Nanobody replacements at a helix-and-loop site on SdhE

The target is SdhE, a small bacterial FAD assembly factor. The site is a patch of helices and adjoining loops, and the binder is a 116-residue nanobody.

Target sequence: MPQPETSERRKRLLHRSRYRGCLEADILLGRFAAAHLPAFDDRLLDQFEALLEEPDVDILAWVTGRLPVPARHDNDVMHLLRRFRPAG

Starting nanobody: EVQLVESGGGLVQAGGSLGLSCSASGLTSDIILMGWYRQAPGKQREFVARILDTGSTGYADTVKGRFTISRDNAKNTVYLQMNSLKPEDTAVYYCSSIGSYGGGYWGQGTLVTVSS

Folding the sequences together gives this model.
């Protein structure tokens, strides 16, 4: 029986978020994904997957406001991510 | 902690309408997203609708045009207006929330039954 694509997709995205090879990005994106992925619809999953294709340095710069967010990522996932406060 | 309580479920004829509400209590100042999911017997829980603190909404394709989510931030309450109901909409409907520190919460659910 095939498993739901969304469940396997969430597992892959969580893994991609936790193991990027940059400590700051691993913490931010990994904790964000753990908290939010269970509640994402397909549209938010698409937005998040597209964001994860970007270099960590760019993602971090957009999230912190050091660089303007490009139009292709000016979306609900970026809003949620900029509001996210990993425990610390 | 956040506690979520759904209300408004019941029996309704196909083609009818029903409004659900979900009240949040506890540490509600952090809530950035609230939403609705549903689970029909023998099926996986599926996304229905969500609303961000900005008012941005999203809907499953199966409910677009028939369901409307709204939020009263002052009361920490989310509403789901369901119109043109179909027997396929029969499910337990669950309210959900996510806070800025990543805490996610679920209500106990409210049953909606749509008879033909």
């Amino acid at each position: 029986m095939p498993q739901p694509e969304t469940s396997e997709r969430r597992k892959r995205l969580l893994h991609r978020s936790r193991y990027r090879g940059c400590l700051e990005a691993d913490i931010l994106l990994g904790r964000f994904a753990a908290a939010h992925l269970p509640a994402f619809d397909d549209r938010l999953l698409d937005q998040f997957e597209a964001l994860l294709e970007e270099p960590d340095v760019d993602i971090l710069a957009w999230v912190t406001g050091r660089l303007p967010v490009p139009a292709r990522h000016d979306n609900d996932v970026m809003h949620l991510l900029r509001r996210f406060r990993p425990a610390g | 902690e956040v506690q979520l309580v759904e209300s408004g479920g019941g029996l309704v004829q196909a083609g009818g309408s029903l409004g659900l509400s979900c009240s949040a209590s506890g540490l509600t100042s952090d809530i950035i997203l609230m939403g609705w999911y549903r689970q029909a017997p023998g099926k996986q829980r599926e996304f229905v609708a969500r609303i961000l603190d900005t008012g941005s909404t999203g809907y499953a394709d199966t409910v677009k045009g028939r369901f409307t989510i709204s939020r009263d931030n002052a009361k920490n309450t989310v509403y789901l207006q369901m119109n043109s109901l179909k027997p396929e909409d029969t499910a337990v409907y669950y309210c959900s929330s996510i806070g800025s520190y990543g805490g996610g919460y679920w209500g106990q659910g409210t049953l909606v039954t749509v008879s033909s």

Numbering is sequential along each chain, with no antibody scheme. The target's helices contribute A35, H36, A39, R43, L44, D76, H79, L80 and R83, and its loops add F40, D41, F84, R85 and G88. Below, residues belong to the binder unless marked as the target's. All structures and outcomes here are computed predictions, and none has been tested by experiment. Each mutant is made from the running best, initially the starting nanobody.

1. With I98V/G102L, the binder is predicted to bind less strongly. In CDR3, I98 rests against target H36 and A39, while G102 grazes target A35 and F84. The mutant has no reliable pose, so we can only suspect that valine is too short or leucine too bulky.

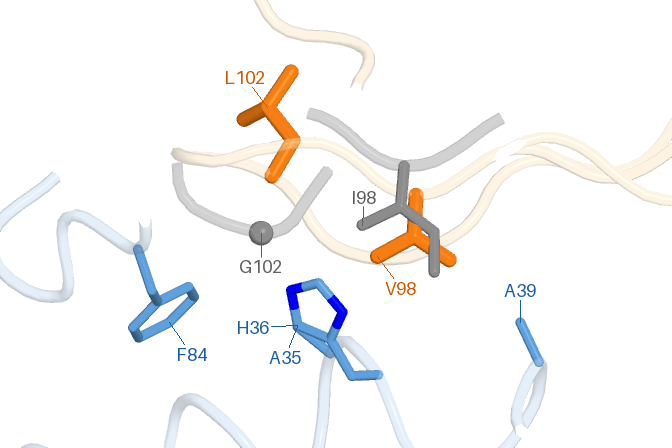
I98V/G102L beside target A35, H36, A39 and F84, with old side chains gray, new ones orange and target residues blue. Only one of the repeated predictions is pictured each time, with dashes for its possible hydrogen bonds; some don't hold up in repeat predictions, and the text doesn't count them.

2. The D53L/G102V mutant is modelled as binding less tightly than the running best. D53, in CDR2, hydrogen-bonds to target H79 and forms a salt bridge with target R83. Leucine can do neither, and valine adds bulk at 102. Either could explain why the mutant cannot be placed with confidence.

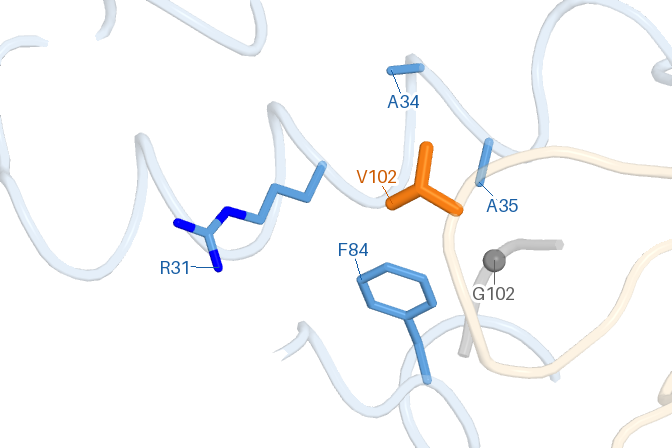
G102V, laid onto the earlier pose, near target R31, A34, A35 and F84.

3. There is reason to expect that S100W/G102F weakens binding. S100, in CDR3, shares a backbone-to-backbone hydrogen bond with target R85. Two large rings may crowd this close approach, though there is no dependable pose to inspect.

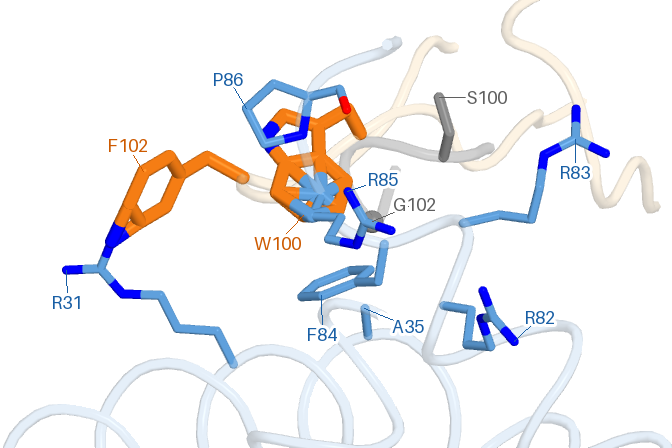
S100W/G102F with target R31, A35 and the stretch from R82 to P86.

4. For D53R/Y101F, the prediction is unfavorable. Arginine puts a positive charge where D53 pairs with target R83, while phenylalanine removes only the hydroxyl from the CDR3 ring lying against target R85. Repulsion is a plausible cause, but the mutant's placement is uncertain.

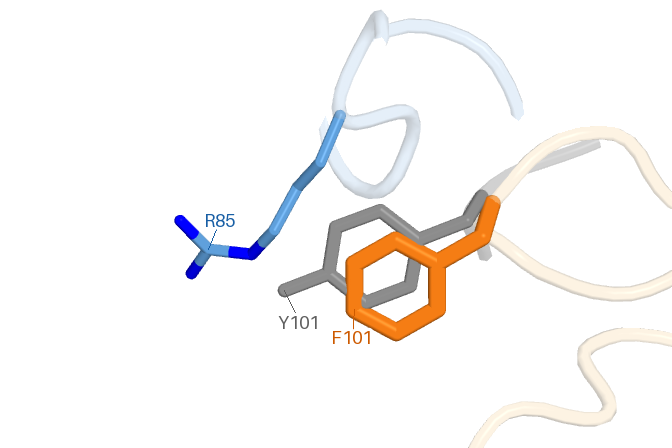
Y101F, laid onto the earlier pose, beside target R85.

5. Per the model, G58Y/G104S probably enhances recognition greatly. G58, in CDR2, only brushes target D41, whereas tyrosine packs against target D41 and R43. In CDR3, position 104 goes from no steady contact to a light touch on target A35 and A39. Elsewhere, I98 gains target F40, S100 hydrogen-bonds to the backbone of target R83, and L52 leaves target L80. The ring plausibly fills unused space, although its share cannot be separated from the serine's. Both replacements are carried forward.

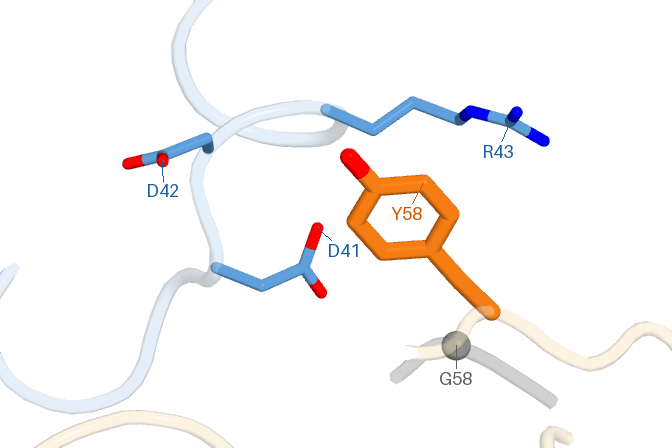
G58Y with target D41, D42 and R43.

6. If the new running best receives D53L/Y58E, it is expected to bind far less strongly. No convincing pose emerges. Leucine again forfeits the polar bonds of D53, and glutamate exchanges ring packing for a negative charge near target D41.

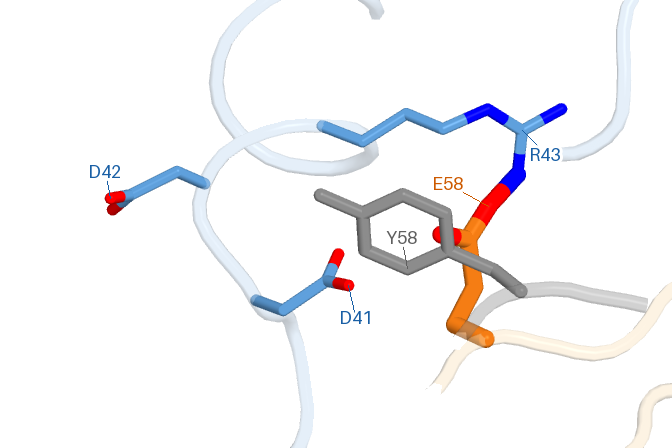
Y58E with target D41, D42 and R43.

7. The I32T/I98L mutant is predicted to bind about as tightly as the running best. In CDR1, I32 touches target L80 and R83, and the smaller threonine keeps only the latter. L33 also loses target L80, while L52 regains it. Leucine at 98 covers target H36, A39 and F40 just as isoleucine does, so either shape seems to fit. Neither replacement is kept.

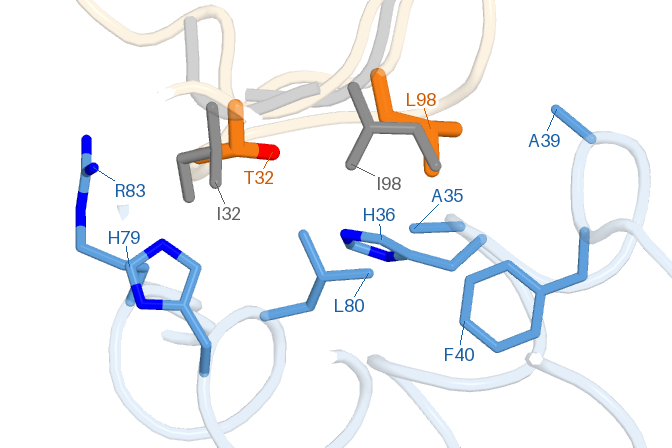
I32T/I98L among target H36, A39, F40, L80 and R83.

8. We should expect D53I/S100T to make binding much weaker. Isoleucine cannot reproduce the bonds from D53 to target H79 and R83. Threonine retains a hydroxyl but adds a methyl where S100 lies against the backbone of target R83 and R85. The pose is too uncertain to show what gives way.

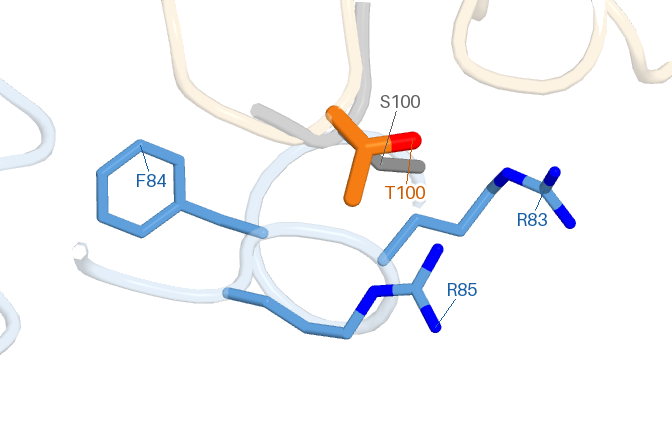
S100T beside target R83, F84 and R85.

9. For L52R/G103D, the prediction is essentially no effect. L52, in CDR2, packs against target D76 and H79. Arginine keeps the histidine contact, forms a salt bridge with target D76 and hydrogen-bonds to the backbone of target N75. In CDR3, position 103 loses its faint contact with target A35 and H36. The pose shifts: framework Y37 moves its hydrogen bond from target A39 to D41, F47 leaves target D41, and T54 leaves target H79. Gains and losses appear to cancel, and the running best stands.

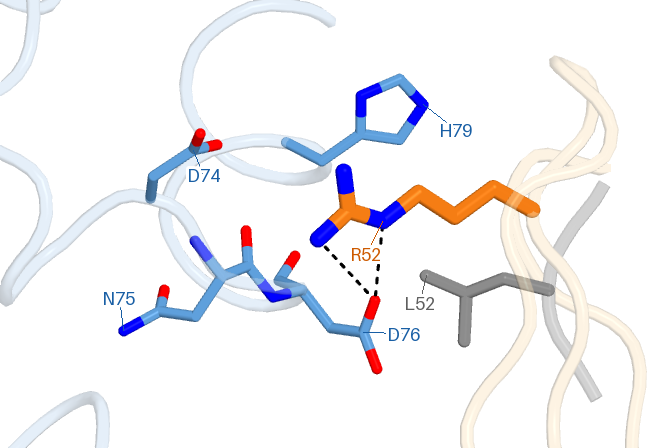
L52R with target D74, N75, D76 and H79.

10. According to the model, I32Q/Y58R probably impairs recognition. Glutamine keeps target L80 but loses target R83. Arginine at 58 forms salt bridges with target D41 and D42, yet lies against the like charge of target R43. A neutral ring may suit this mixed patch better, though the glutamine could also be responsible.

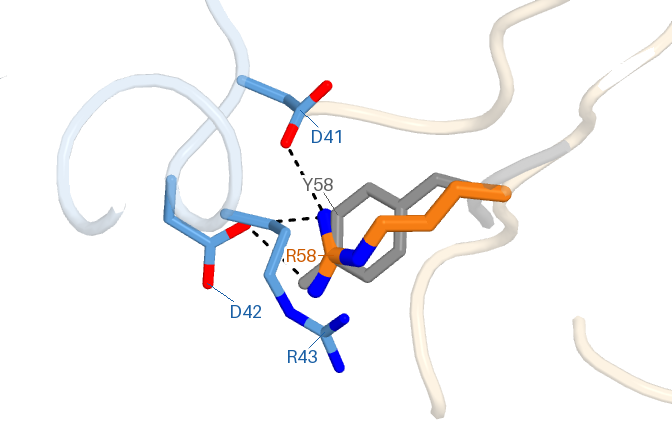
Y58R with target D41, D42 and R43.

11. With R50I/S104M, the binder is predicted to bind far less strongly. In the running best, R50 of CDR2 forms salt bridges with both target D41 and D76, linking two parts of the site. Isoleucine has neither the charge nor the reach, and methionine adds bulk near target A35 and A39. The mutant finds no reliable pose.

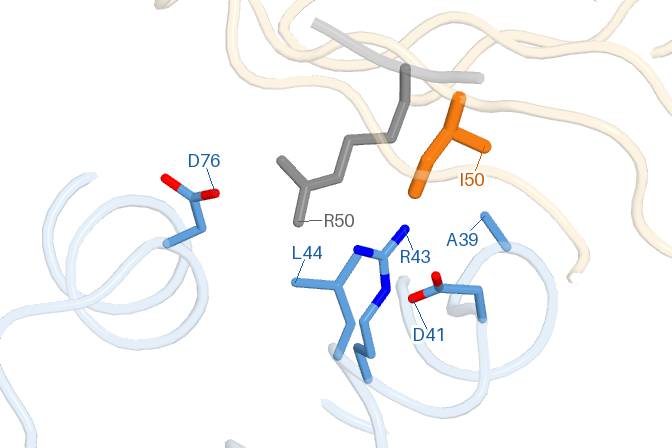
R50I among target A39, D41, R43, L44 and D76.

12. The S100D/Y101W mutant is computed to bind about as tightly as the running best. Aspartate keeps the backbone bond to target R85 and trades serine's bond to the backbone of target R83 for salt bridges with both arginines. D30, in CDR1, also pairs with target R83, while tryptophan, like tyrosine, only skims target R85. The cost of stripping water from these charges may offset their pairing. The mutant is not adopted.

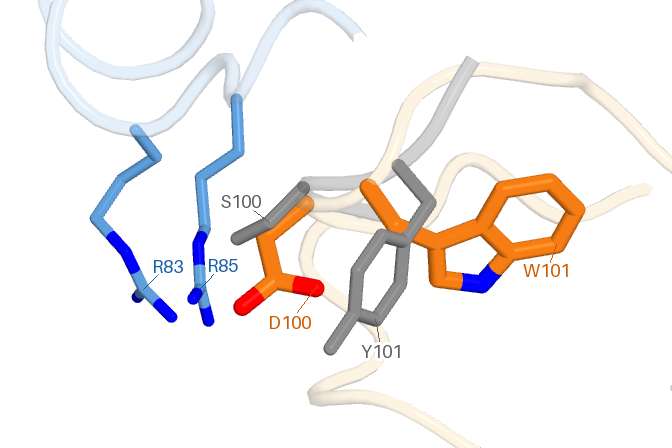
S100D/Y101W beside target R83 and R85.

13. There is reason to expect much weaker binding from D53L/S100N, which cannot be placed confidently. Leucine once more removes the charge facing target R83, and asparagine may disturb serine's snug fit along the target backbone.

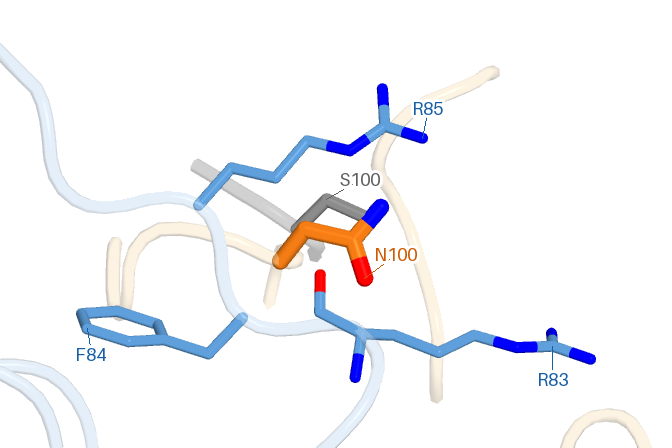
S100N, laid onto the earlier pose, near target R83, F84 and R85.

14. For S56D/G99A, the prediction is strongly unfavorable. S56, in CDR2, hydrogen-bonds to target D76, so aspartate would bring two carboxylates together. Alanine adds a methyl where G99 of CDR3 grazes target H36. Without a trustworthy pose, repulsion at 56 remains an inference.

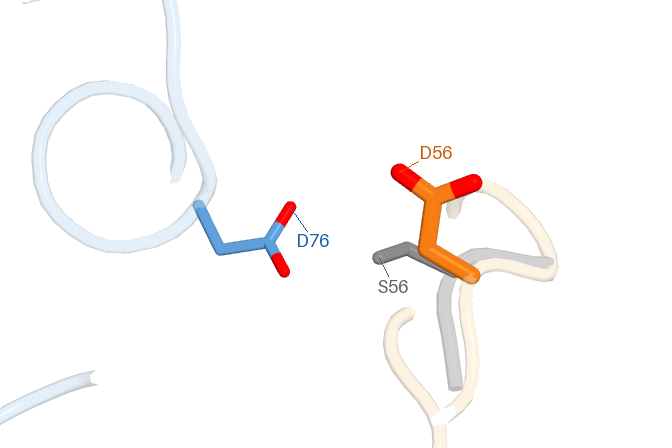
S56D, laid onto the earlier pose, beside target D76.

15. Per the model, I32T/G99D probably improves recognition by a large margin. Threonine keeps target R83 and releases target L80, while position 99 loses its light touch on target H36 and has no steady partner. D30 gains a salt bridge with target R83, L33 moves from target L80 to F40, and Y37 packs against target A39. Meanwhile, L52 loses target H79 and I98 loses target A39. These contacts do not readily explain so large a gain. I32T is neutral alongside I98L, which hints that D99 shapes the loop or complements the target's arginines, but neither replacement is tested alone. Both are carried forward.

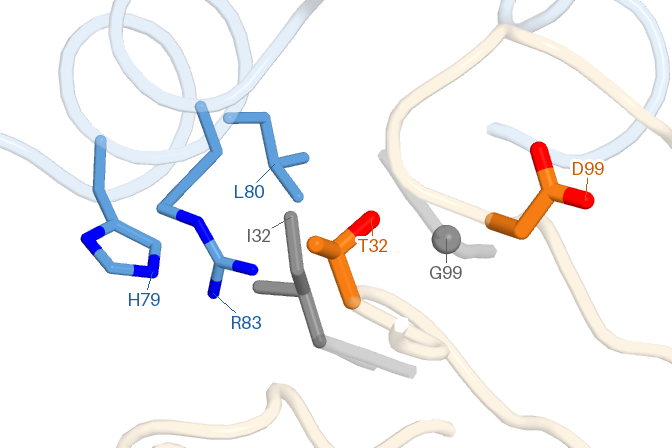
I32T/G99D with target H79, L80 and R83.

16. If this running best receives L52H/S100E, it is expected to bind far less strongly. Histidine exchanges leucine's packing against target D76 and L80 for a hydrogen bond to target D76 and contact with target H79. Glutamate keeps the backbone bond to target R85 and adds a salt bridge there. However, the pose shifts, breaking the D30 bridge to target R83, the L33 contact with target F40 and the Y37 bond to target A39. These losses may outweigh the new contacts.

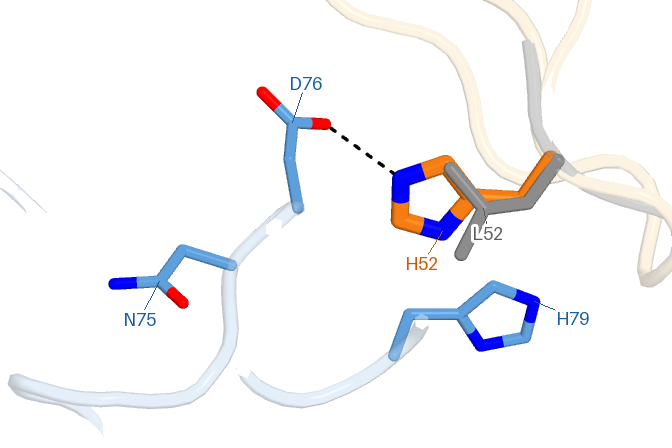
L52H near target N75, D76 and H79, with the old binder laid onto the new pose.

17. The D53N/G102N mutant is modelled as binding far less tightly than the running best. N53 still hydrogen-bonds to target H79 but has no salt bridge with target R83. N102 brushes target A35 without glycine's touch on target F84, and among other rearrangements Y101 loses target G88. Since asparagine nearly matches aspartate in shape, charge may matter at 53, though crowding at 102 is also possible.

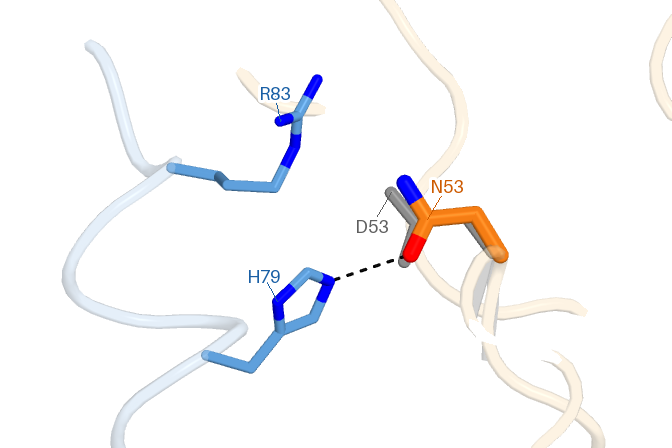
D53N beside target H79 and R83.

18. We should expect L52Y/Y101H to weaken binding greatly. Tyrosine may be too large for leucine's place against target D76 and L80, and histidine offers less surface where Y101 meets target R85 and G88. No dependable pose distinguishes these explanations.

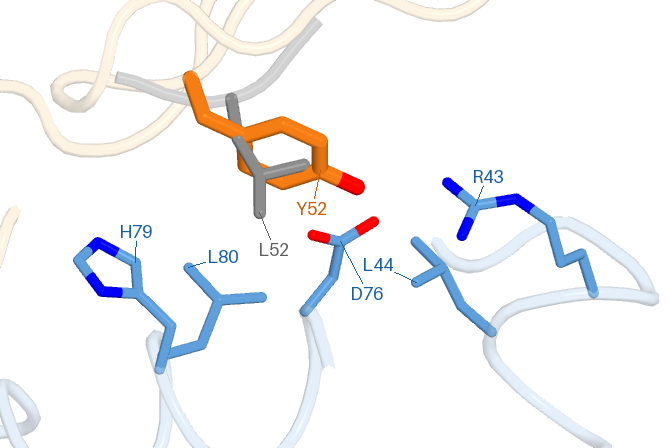
L52Y among target R43, L44, D76, H79 and L80.

19. For D53S/S56R, the prediction is strongly unfavorable. Serine cannot form the salt bridge with target R83. Arginine complements target D76 in charge but may be too long for the gap that S56 spans with a hydrogen bond. The mutant's placement is uncertain, and the running best stands.

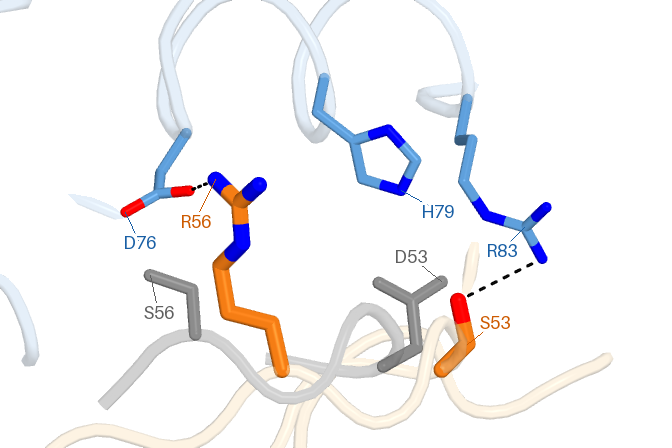
D53S/S56R with target D76, H79 and R83.

The best design overall is I32T/G58Y/G99D/G104S, which has a confidently modelled interface and is predicted to bind far better than the starting nanobody.

Final sequence: EVQLVESGGGLVQAGGSLGLSCSASGLTSDITLMGWYRQAPGKQREFVARILDTGSTYYADTVKGRFTISRDNAKNTVYLQMNSLKPEDTAVYYCSSIDSYGGSYWGQGTLVTVSS

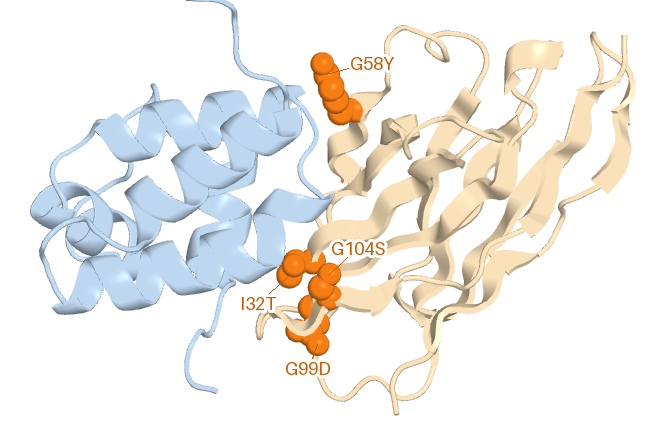
The whole final complex, with the target pale blue, the binder pale orange and side chains that differ from the start as orange spheres.

The predictions favor a CDR2 that matches the target's charges: R50 between target D41 and D76, D53 against target H79 and R83, and a small hydrogen-bonding S56 beside target D76. Around these, they favor a medium-sized aliphatic residue at 52 and tyrosine at 58 across target D41 and R43, the latter together with S104. Framework Y37 and F47 rest on target A39 and D41, while CDR3 supplies an aliphatic residue at 98 and a backbone bond from 100 to target R85. T32 and D99 are favored as a pair.

Because replacements always come in twos, rules for single positions remain inferences. Still, every mutant that replaces D53 or enlarges G102 is predicted to bind worse, as are those with a ring at 52, a charge at 56 or 58, or isoleucine at 50. Extra salt bridges do not reliably help, and the predictions favor keeping the existing charge pairs intact while extending the packing around them.